User: How does a small helical binder grip a surface where exposed aspartates sit beside tryptophans, given that charged groups are costly to pull out of water? The target is a barstar (barnase inhibitor) domain-containing protein from Streptomyces.

Target sequence: MPGDSLAALLAGTTPPGLYRWTPPTPAELAGLPGRAARAGRHAAVLDAAGVTGKAAFLARCAAALGLPAWFGHNWDALHDCLTDLSWWEAPRGRLIAVAGWPGLCRRDPGTAAGAAGVFEDAVAHWHGRPGPLTVLLTADPPAHEPRGEGEGGRGQDPGDPT

Starting 73-residue minibinder: SEIRRKFRRLLDRIREGADYEESLEEFEDLLEELEENPVEDPDELDNIIYLIKRIPEQLEKLREEERSGRRRR

Predicted complex (target, then binder):
Amino acid sequence: MPGDSLAALLAGTTPPGLYRWTPPTPAELAGLPGRAARAGRHAAVLDAAGVTGKAAFLARCAAALGLPAWFGHNWDALHDCLTDLSWWEAPRGRLIAVAGWPGLCRRDPGTAAGAAGVFEDAVAHWHGRPGPLTVLLTADPPAHEPRGEGEGGRGQDPGDPT
Amino acid sequence: SEIRRKFRRLLDRIREGADYEESLEEFEDLLEELEENPVEDPDELDNIIYLIKRIPEQLEKLREEERSGRRRR
């Protein structure tokens, strides 16, 4: 699990692969595309929160990854897109953060299994090639107090910006 | 399924620059195999239909590349 290893992934110290990731804050997840771009990479956030069903998941893929109009909305079509990605400018590599992954696994394990297989194969396709792919199976950031020292006191809704 | 994987591997080879005539022959053989052994699973069939549509498109690109002398022949 890459605690401080997102920096290592972006720097190229950690090899491309399929990893699990828990961003420490919502801002770190939201900032991933910009941070990747500054490192010469392309990152997309694929939001699977609330998704149920293969068709809904593939529609989210099409939107989040900018898939071409010929995308056929099936696993083989996703494979072809993930092994192409020529519409991304990513000279140092590519990242996909799949947000809400544990929830998808609980709600629809069949879709999660299909997606994981395609991600695994796509990551393997890019091994040893220019612009390799990393996929981050991403848990939700913590919604309440950080895992530091607890505070005495009743939680009010923390004033979270959107 | 085994037939889906055969179509998948063929498309991958075509995308990487396989020989046009050998690839076309394999495609025709796989279509015949599919006709003789129909696939019943709807999700599997949907994948195969996608591959069958993509292979001719990629074969045409391969043929164009061979005519332009881009390939090592």
């Amino acid at each position: 699990m890459p605690g401080d290893s997102l920096a290592a992934l972006l720097a190229g110290t950690t090899p491309p692969g399929l990893y699990r990731w828990t961003p420490p804050t919502p801002a770190e997840l939201a900032g991933l595309p910009g941070r990747a771009a500054r490192a010469g990479r392309h990152a997309a956030v694929l939001d699977a929160a609330g998704v149920t069903g293969k068709a809904a998941f593939l529609a989210r893929c099409a939107a989040a990854l900018g898939l071409p109009a010929w995308f056929g909305h099936n696993w083989d079509a996703l494979h072809d897109c993930l092994t192409d990605l020529s519409w991304w400018e990513a000279p140092r590599g590519r990242l996909i953060a799949v947000a809400g992954w544990p929830g998808l696994c609980r709600r629809d394990p069949g879709t999660a299994a299909g997606a994981a297989g395609v991600f695994e194969d796509a990551v393997a396709h890019w091994h040893g090639r220019p612009g390799p792919l990393t996929v981050l199976l991403t848990a939700d950031p913590p919604a309440h107090e950080p895992r530091g020292e607890g505070e005495g006191g009743r939680g009010q809704d923390p004033g979270d910006p959107t | 399924s085994e037939i889906r994987r055969k179509f998948r591997r063929l498309l991958d080879r075509i995308r990487e620059g396989a020989d046009y005539e050998e690839s076309l022959e394999e495609f025709e053989d796989l279509l015949e195999e599919l006709e003789e052994n129909p696939v019943e699973d709807p999700d599997e069939l949907d994948n195969i239909i996608y591959l069958i549509k993509r292979i001719p498109e990629q074969l045409e690109k391969l043929r164009e590349e061979e005519r332009s002398g881009r390939r090592r022949r």

Advisor: Any carboxylate it covers needs new polar partners, while aromatic rings offer a surface to pack against. Here the target presents helical Trp75, Asp76, Ala77, His79, Asp80, Thr83 and Asp84, with Trp70, Gly72, Asn74 and Arg129 in loops. The binder faces them with helices 1 and 3. All structures and binding outcomes here are computed, not measured.

User: The starting design is our running best. In its helix 1, Arg4 forms a salt bridge with target Asp76, and Leu11 grazes target Asp80. Can you tell me whether p.Arg4Leu/p.Leu11Lys improves or worsens binding?

Advisor: It worsens predicted binding, and no reliable bound arrangement emerges. Losing the arginine's charge pairing may be responsible, but this step cannot separate the substitutions.

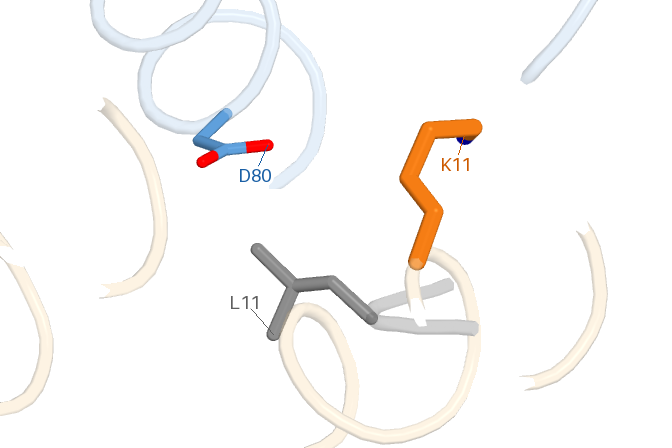
The binder's p.Leu11Lys beside target Asp80, with the old side chain gray, the new one orange and target residues blue. In every panel, a dashed line is a polar contact in that particular model; some don't hold up in repeat predictions, and the text doesn't count them.

User: Binder Arg8, also in helix 1, pairs with target Asp76 and Asp80 and rests against His79. Is p.Arg8Asn worth pursuing?

Advisor: No, it is predicted to bind worse, with its placement uncertain. Asparagine is short and neutral, so it probably cannot span the two carboxylates.

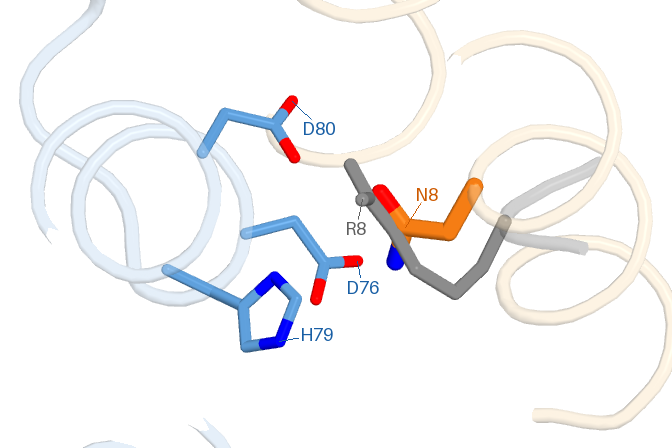
The binder's p.Arg8Asn with target Asp76, His79 and Asp80.

User: Binder Asn47, in helix 3, hydrogen-bonds to the target's Trp75 backbone and packs against Asp76. Any benefit from p.Leu11Lys/p.Asn47Gln, which also changes the leucine near Asp80?

Advisor: No benefit and no harm are predicted, so the running best stays. Lys11 packs against target Asp80 and forms a salt bridge with it. Gln47 keeps the backbone bond, lies against target Asn74 and Trp75, and hydrogen-bonds to the target's Lys54. However, binder Arg8 loses its bridge to Asp80, so the lysine may simply replace one partner with another.

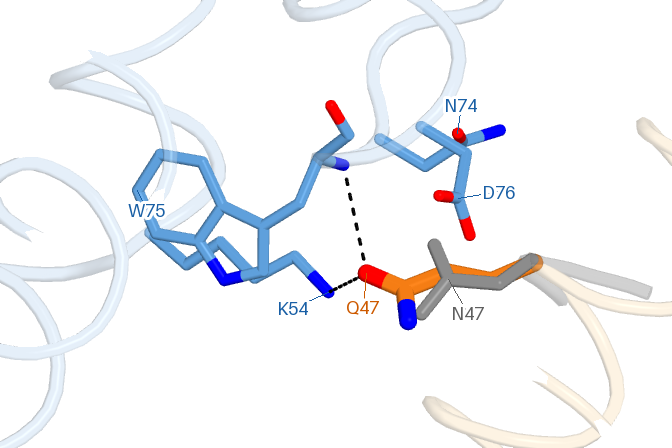
The binder's p.Asn47Gln with target Lys54, Asn74, Trp75 and Asp76.

User: Does p.Leu11Lys/p.Glu57Gln help or hurt? Binder Leu11 only brushes target Asp80, and Glu57, in helix 3, has no lasting target contact.

Advisor: It hurts predicted binding, leaving no dependable model of the complex. Both substitutions make the binder more positive, so net charge alone seems insufficient at this acidic site.

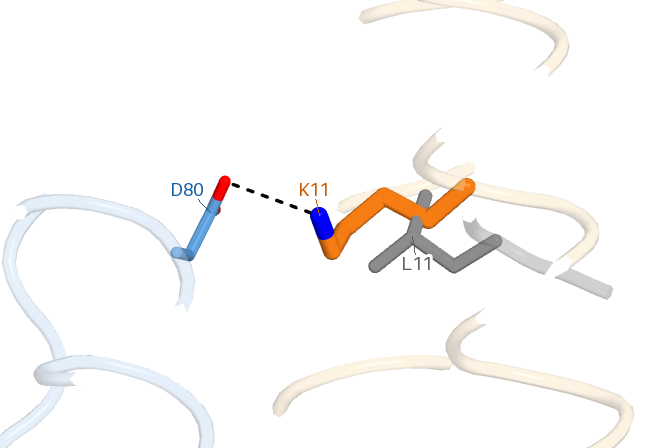
The binder's p.Leu11Lys near target Asp80.

User: Is p.Arg8Asn/p.Asn47Ala worth pursuing? It replaces the binder's link to both target aspartates and its partner for the Trp75 backbone.

Advisor: No, weaker binding is expected, and the docking is unresolved. The Arg8 substitution is already unfavorable alone, so alanine's share is unknown.

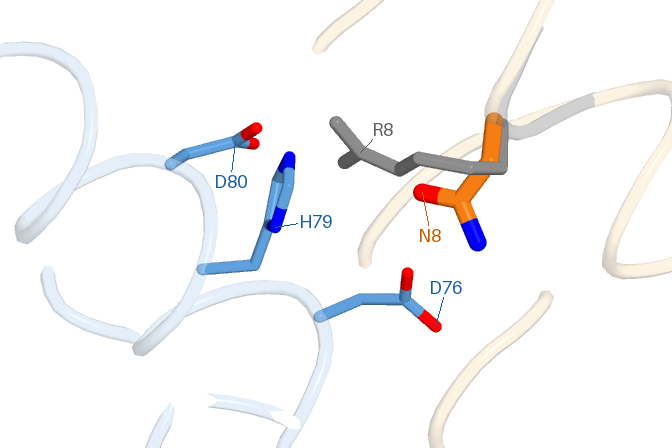
The binder's p.Arg8Asn, overlaid on the earlier design's pose, with target Asp76, His79 and Asp80.

User: Any benefit from p.Arg4Leu alone, at the binder arginine that pairs with target Asp76?

Advisor: None; it is a predicted liability, with no trustworthy pose. Leucine suits a helix but offers a carboxylate neither charge nor hydrogen bonds. This could also account for the first step's result.

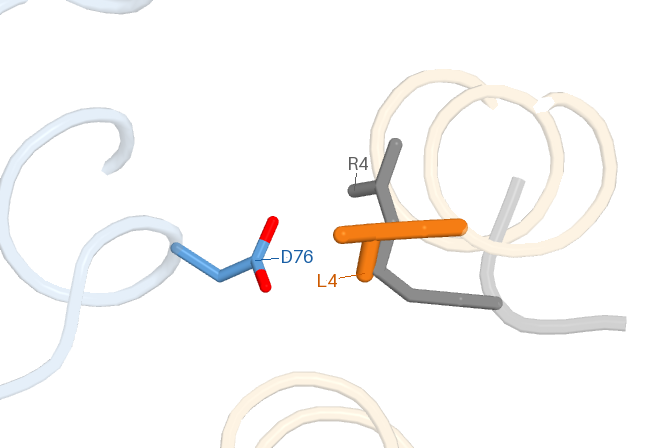
The binder's p.Arg4Leu near target Asp76.

User: What about p.Arg4Gln/p.Leu11Tyr, at the same binder positions facing target Asp76 and Asp80? Better or worse?

Advisor: Worse in the prediction, and the binder has no clear seat. Glutamine is polar but uncharged, which fits a need for positive charge at position 4, although the bulky tyrosine could also contribute.

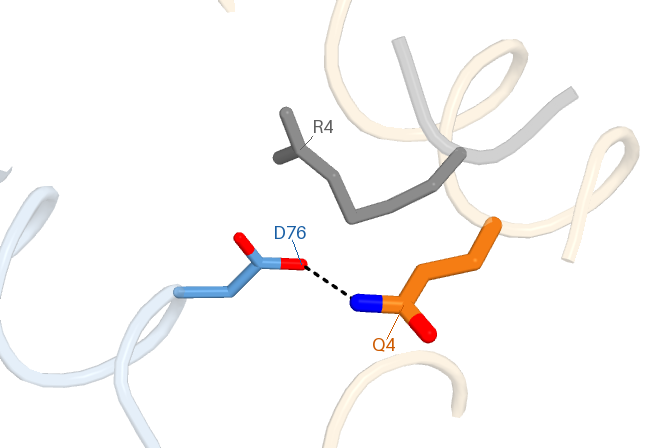
The binder's p.Arg4Gln near target Asp76.

User: Binder Arg15, in helix 1, forms a salt bridge with target Asp80 and hydrogen-bonds to its backbone and to Thr83. Is p.Arg15Val worth pursuing?

Advisor: No, modelled binding declines, and no convincing complex forms. Valine's side chain can make none of those bonds, and its branching is less suited to a helix; either could matter.

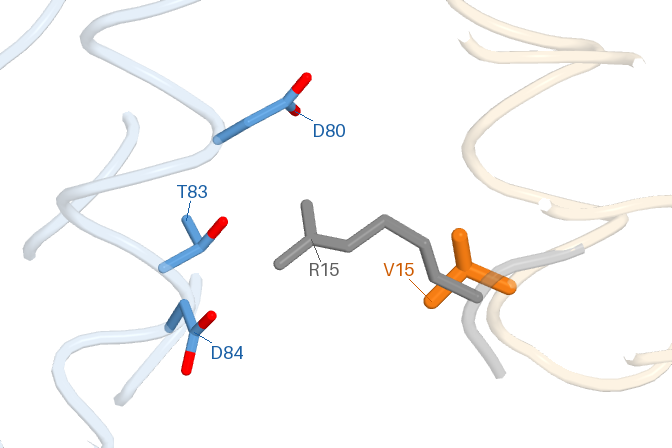
The binder's p.Arg15Val with target Asp80, Thr83 and Asp84.

User: Any benefit from p.Arg8Pro/p.Leu11Ala? Binder Arg8 reaches target Asp76, His79 and Asp80, while Leu11 skims Asp80.

Advisor: None; predicted binding suffers, and the pose is unreliable. Proline removes the charge and may distort helix 1, since it lacks a backbone amide hydrogen. Alanine's effect is not isolated.

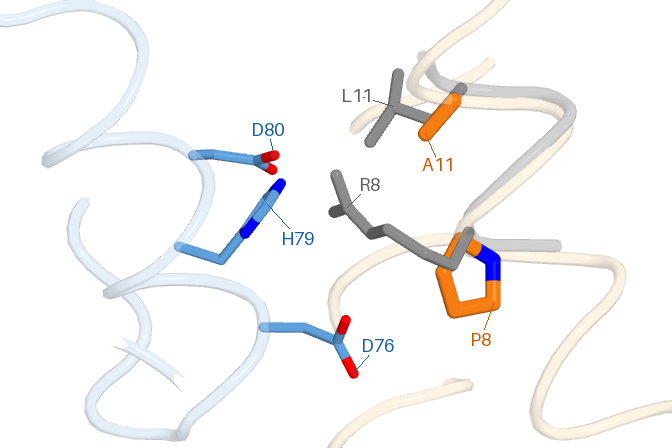
The binder's p.Arg8Pro/p.Leu11Ala, overlaid on the earlier design's pose, with target Asp76, His79 and Asp80.

User: The binder's Arg54, in helix 3, lies against target Trp70. Does p.Arg54Leu improve or worsen binding?

Advisor: It is predicted to worsen it, with no well-defined placement. A tryptophan neighbor does not automatically call for a hydrophobic residue: arginine's reach and flat, positive tip may suit the ring better.

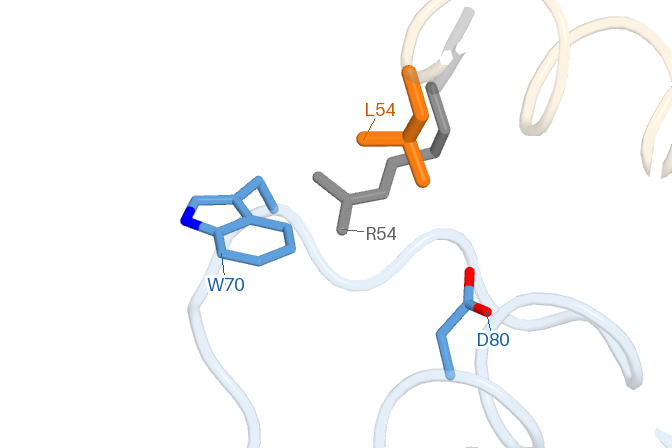
The binder's p.Arg54Leu with target Trp70 and Asp80.

User: Binder Leu51, in helix 3, packs against target Asp76, and Arg15 bonds to target Asp80 and Thr83. Is p.Arg15Asn/p.Leu51His worth pursuing?

Advisor: No, it is expected to bind less well, and its contacts cannot be read reliably. Like valine, asparagine lacks arginine's length and charge, a plausible cause, though histidine may share the responsibility.

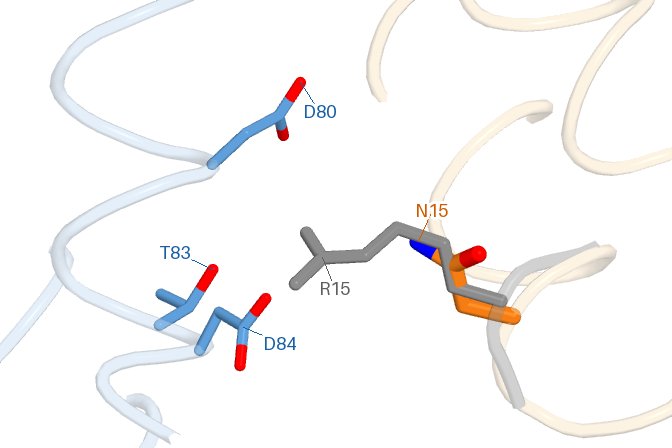
The binder's p.Arg15Asn, overlaid on the earlier design's pose, with target Asp80, Thr83 and Asp84.

User: Any benefit from p.Arg8His/p.Asp43Gln? Binder Arg8 bridges the target aspartates, and Asp43, in helix 3, just reaches the target's Lys54.

Advisor: None; the model counts it a liability and finds no settled arrangement. Histidine is shorter and mostly neutral, so it probably shares asparagine's shortcomings at position 8. The effect of Gln43 is unknown.

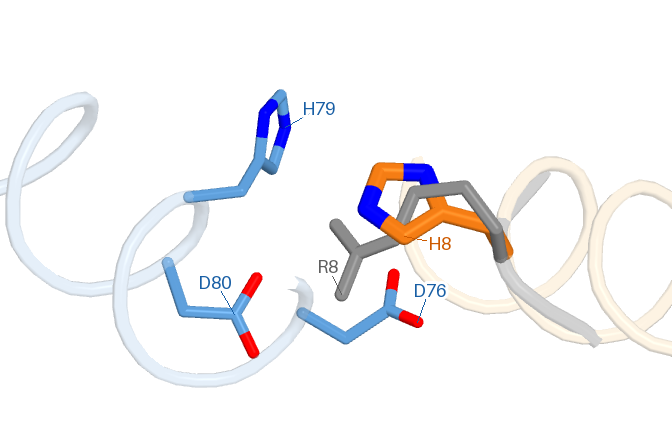
The binder's p.Arg8His, overlaid on the earlier design's pose, with target Asp76, His79 and Asp80.

User: Binder Asp12, in helix 1, sits near the like-charged target Asp80, and Asn47 bonds to the target's Trp75 backbone. Can you tell me which way p.Asp12Ser/p.Asn47Phe moves binding?

Advisor: Downward, by prediction, with the docking left in doubt. Serine should ease repulsion, but phenylalanine adds bulk and cannot make asparagine's hydrogen bond. That cost may dominate, although neither substitution is tested alone.

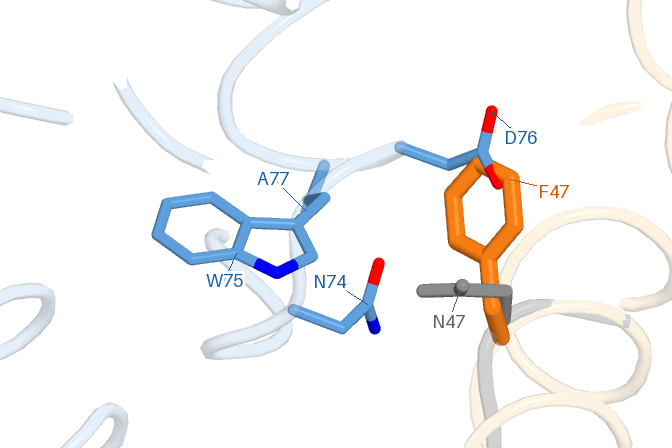
The binder's p.Asn47Phe with target Asn74, Trp75, Asp76 and Ala77.

User: Is p.Leu51Arg/p.Glu57Gln worth pursuing? Binder Leu51 rests on target Asp76, while Glu57 makes no persistent contact.

Advisor: Yes, it is predicted to bind better, and both substitutions enter the running best. Arg51 keeps the packing and forms salt bridges with target Asp76 and Asp80, while Gln57 stays clear of the target. Binder Asp46 gains a hydrogen bond to target Asn74, and binder Asn47 gains one to the Asp76 backbone. Binder Arg8 loses both its bridges, so helix 3 appears to take over that role. Replacing a hydrocarbon beside carboxylates with a cation is a plausible explanation, but the credit belongs to the pair.

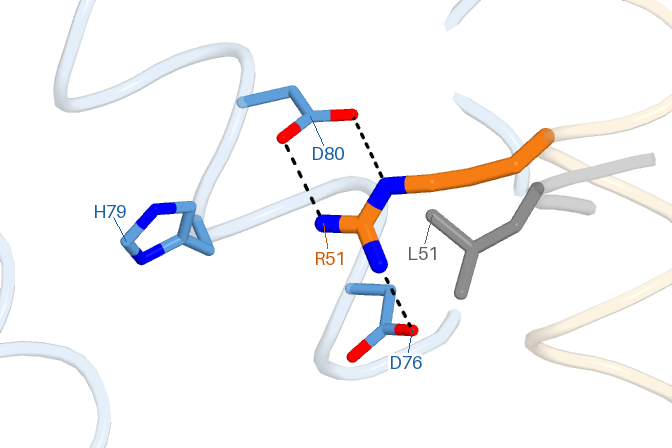
The binder's p.Leu51Arg with target Asp76, His79 and Asp80.

User: In this new running best, Gln58 of helix 3 has no stable contact with the target. Any benefit from p.Gln58Leu?

Advisor: Yes, a large predicted benefit, and it is carried forward. Leu58 makes no stable contact either. Elsewhere, binder Leu11 now packs against target Asp80, and the backbone of binder Asp46 bonds to target Asn74. Binder Arg15 loses its salt bridge to Asp80 and a bond to the Thr83 backbone, and binder Glu16 loses its bridge to target Arg129. These contacts do not explain the size of the gain; leucine might steady the binder's own helical packing.

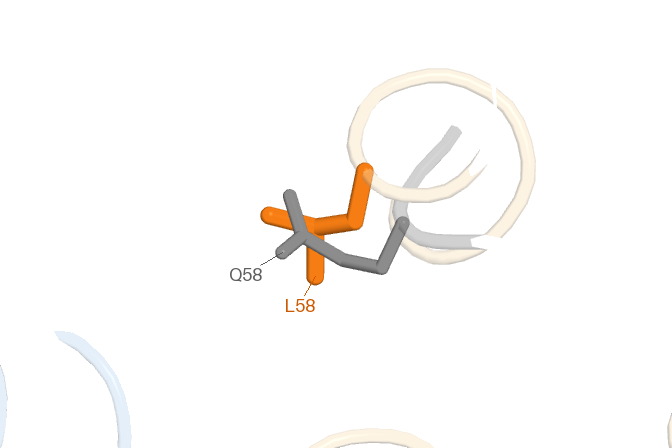
The binder's p.Gln58Leu, with no target residue close enough to draw.

User: Binder Leu11 now lies against target Asp80, and Arg51 pairs with Asp76 and Asp80. Does p.Leu11Ala/p.Arg51Met improve or worsen binding?

Advisor: It greatly worsens predicted binding, so the running best stands. Ala11 loses touch with the target, and Met51 packs against Asp76 without either salt bridge. Binder Arg8 picks up bridges to target Asp76 and Asp121, and binder Asp12 bonds to target His79, apparently without making up the difference. The lost charge and the lost packing could both matter.

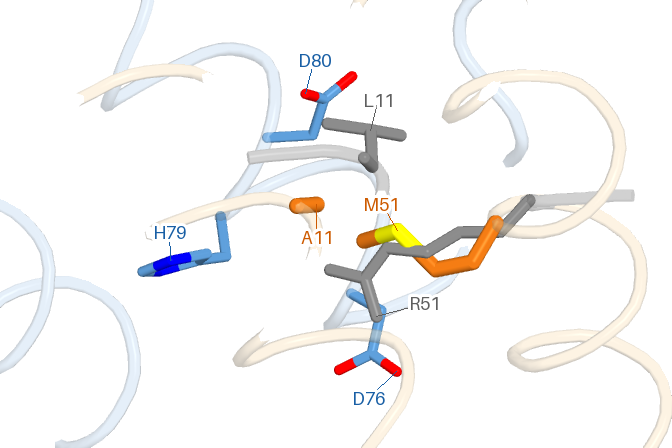
The binder's p.Leu11Ala/p.Arg51Met with target Asp76, His79 and Asp80.

User: Which design comes out best overall?

Advisor: The one carrying p.Leu51Arg/p.Glu57Gln/p.Gln58Leu. It is predicted to bind far better than the start, and its interface is modelled with confidence.

Final sequence: SEIRRKFRRLLDRIREGADYEESLEEFEDLLEELEENPVEDPDELDNIIYRIKRIPQLLEKLREEERSGRRRR

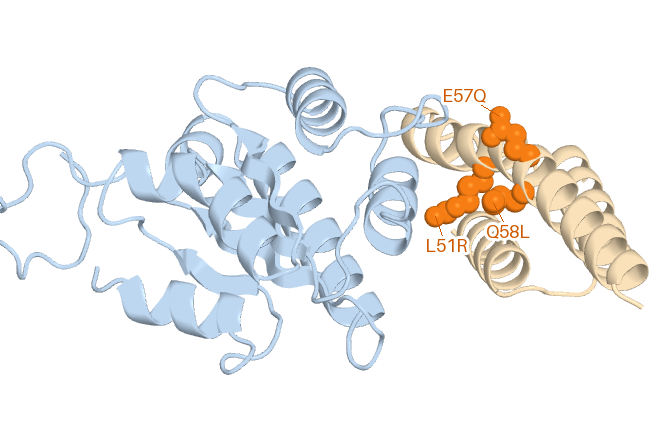
The final complex, with the target pale blue, the binder pale orange and side chains that differ from the start as orange spheres.

User: What does this target want from a binder?

Advisor: The predictions favor well-placed arginines around target Asp76 and Asp80. Binder Arg51 pairs with both, Arg4 pairs with Asp76, and Arg15 hydrogen-bonds to the Asp80 backbone and Thr83. Binder Arg54 and Tyr50 cover target Trp70. Tyr50, which is never varied, also packs against Asp76, Ala77 and Asp80 and hydrogen-bonds to the last.

Polar binder residues Asp46 and Asn47 engage target Asn74 and the Asp76 backbone, and Leu11 supplies packing at Asp80. Away from the interface, leucine is favored over glutamine at binder position 58.

The predictions argue against neutral replacements at binder positions 4, 15 and 54, and at position 8 in the starting design, although Arg8 gives up its salt bridges once Arg51 and Gln57 arrive. They also disfavor trimming Leu11 while removing the charge at 51. Where a positive charge sits appears to matter more than how much charge is added.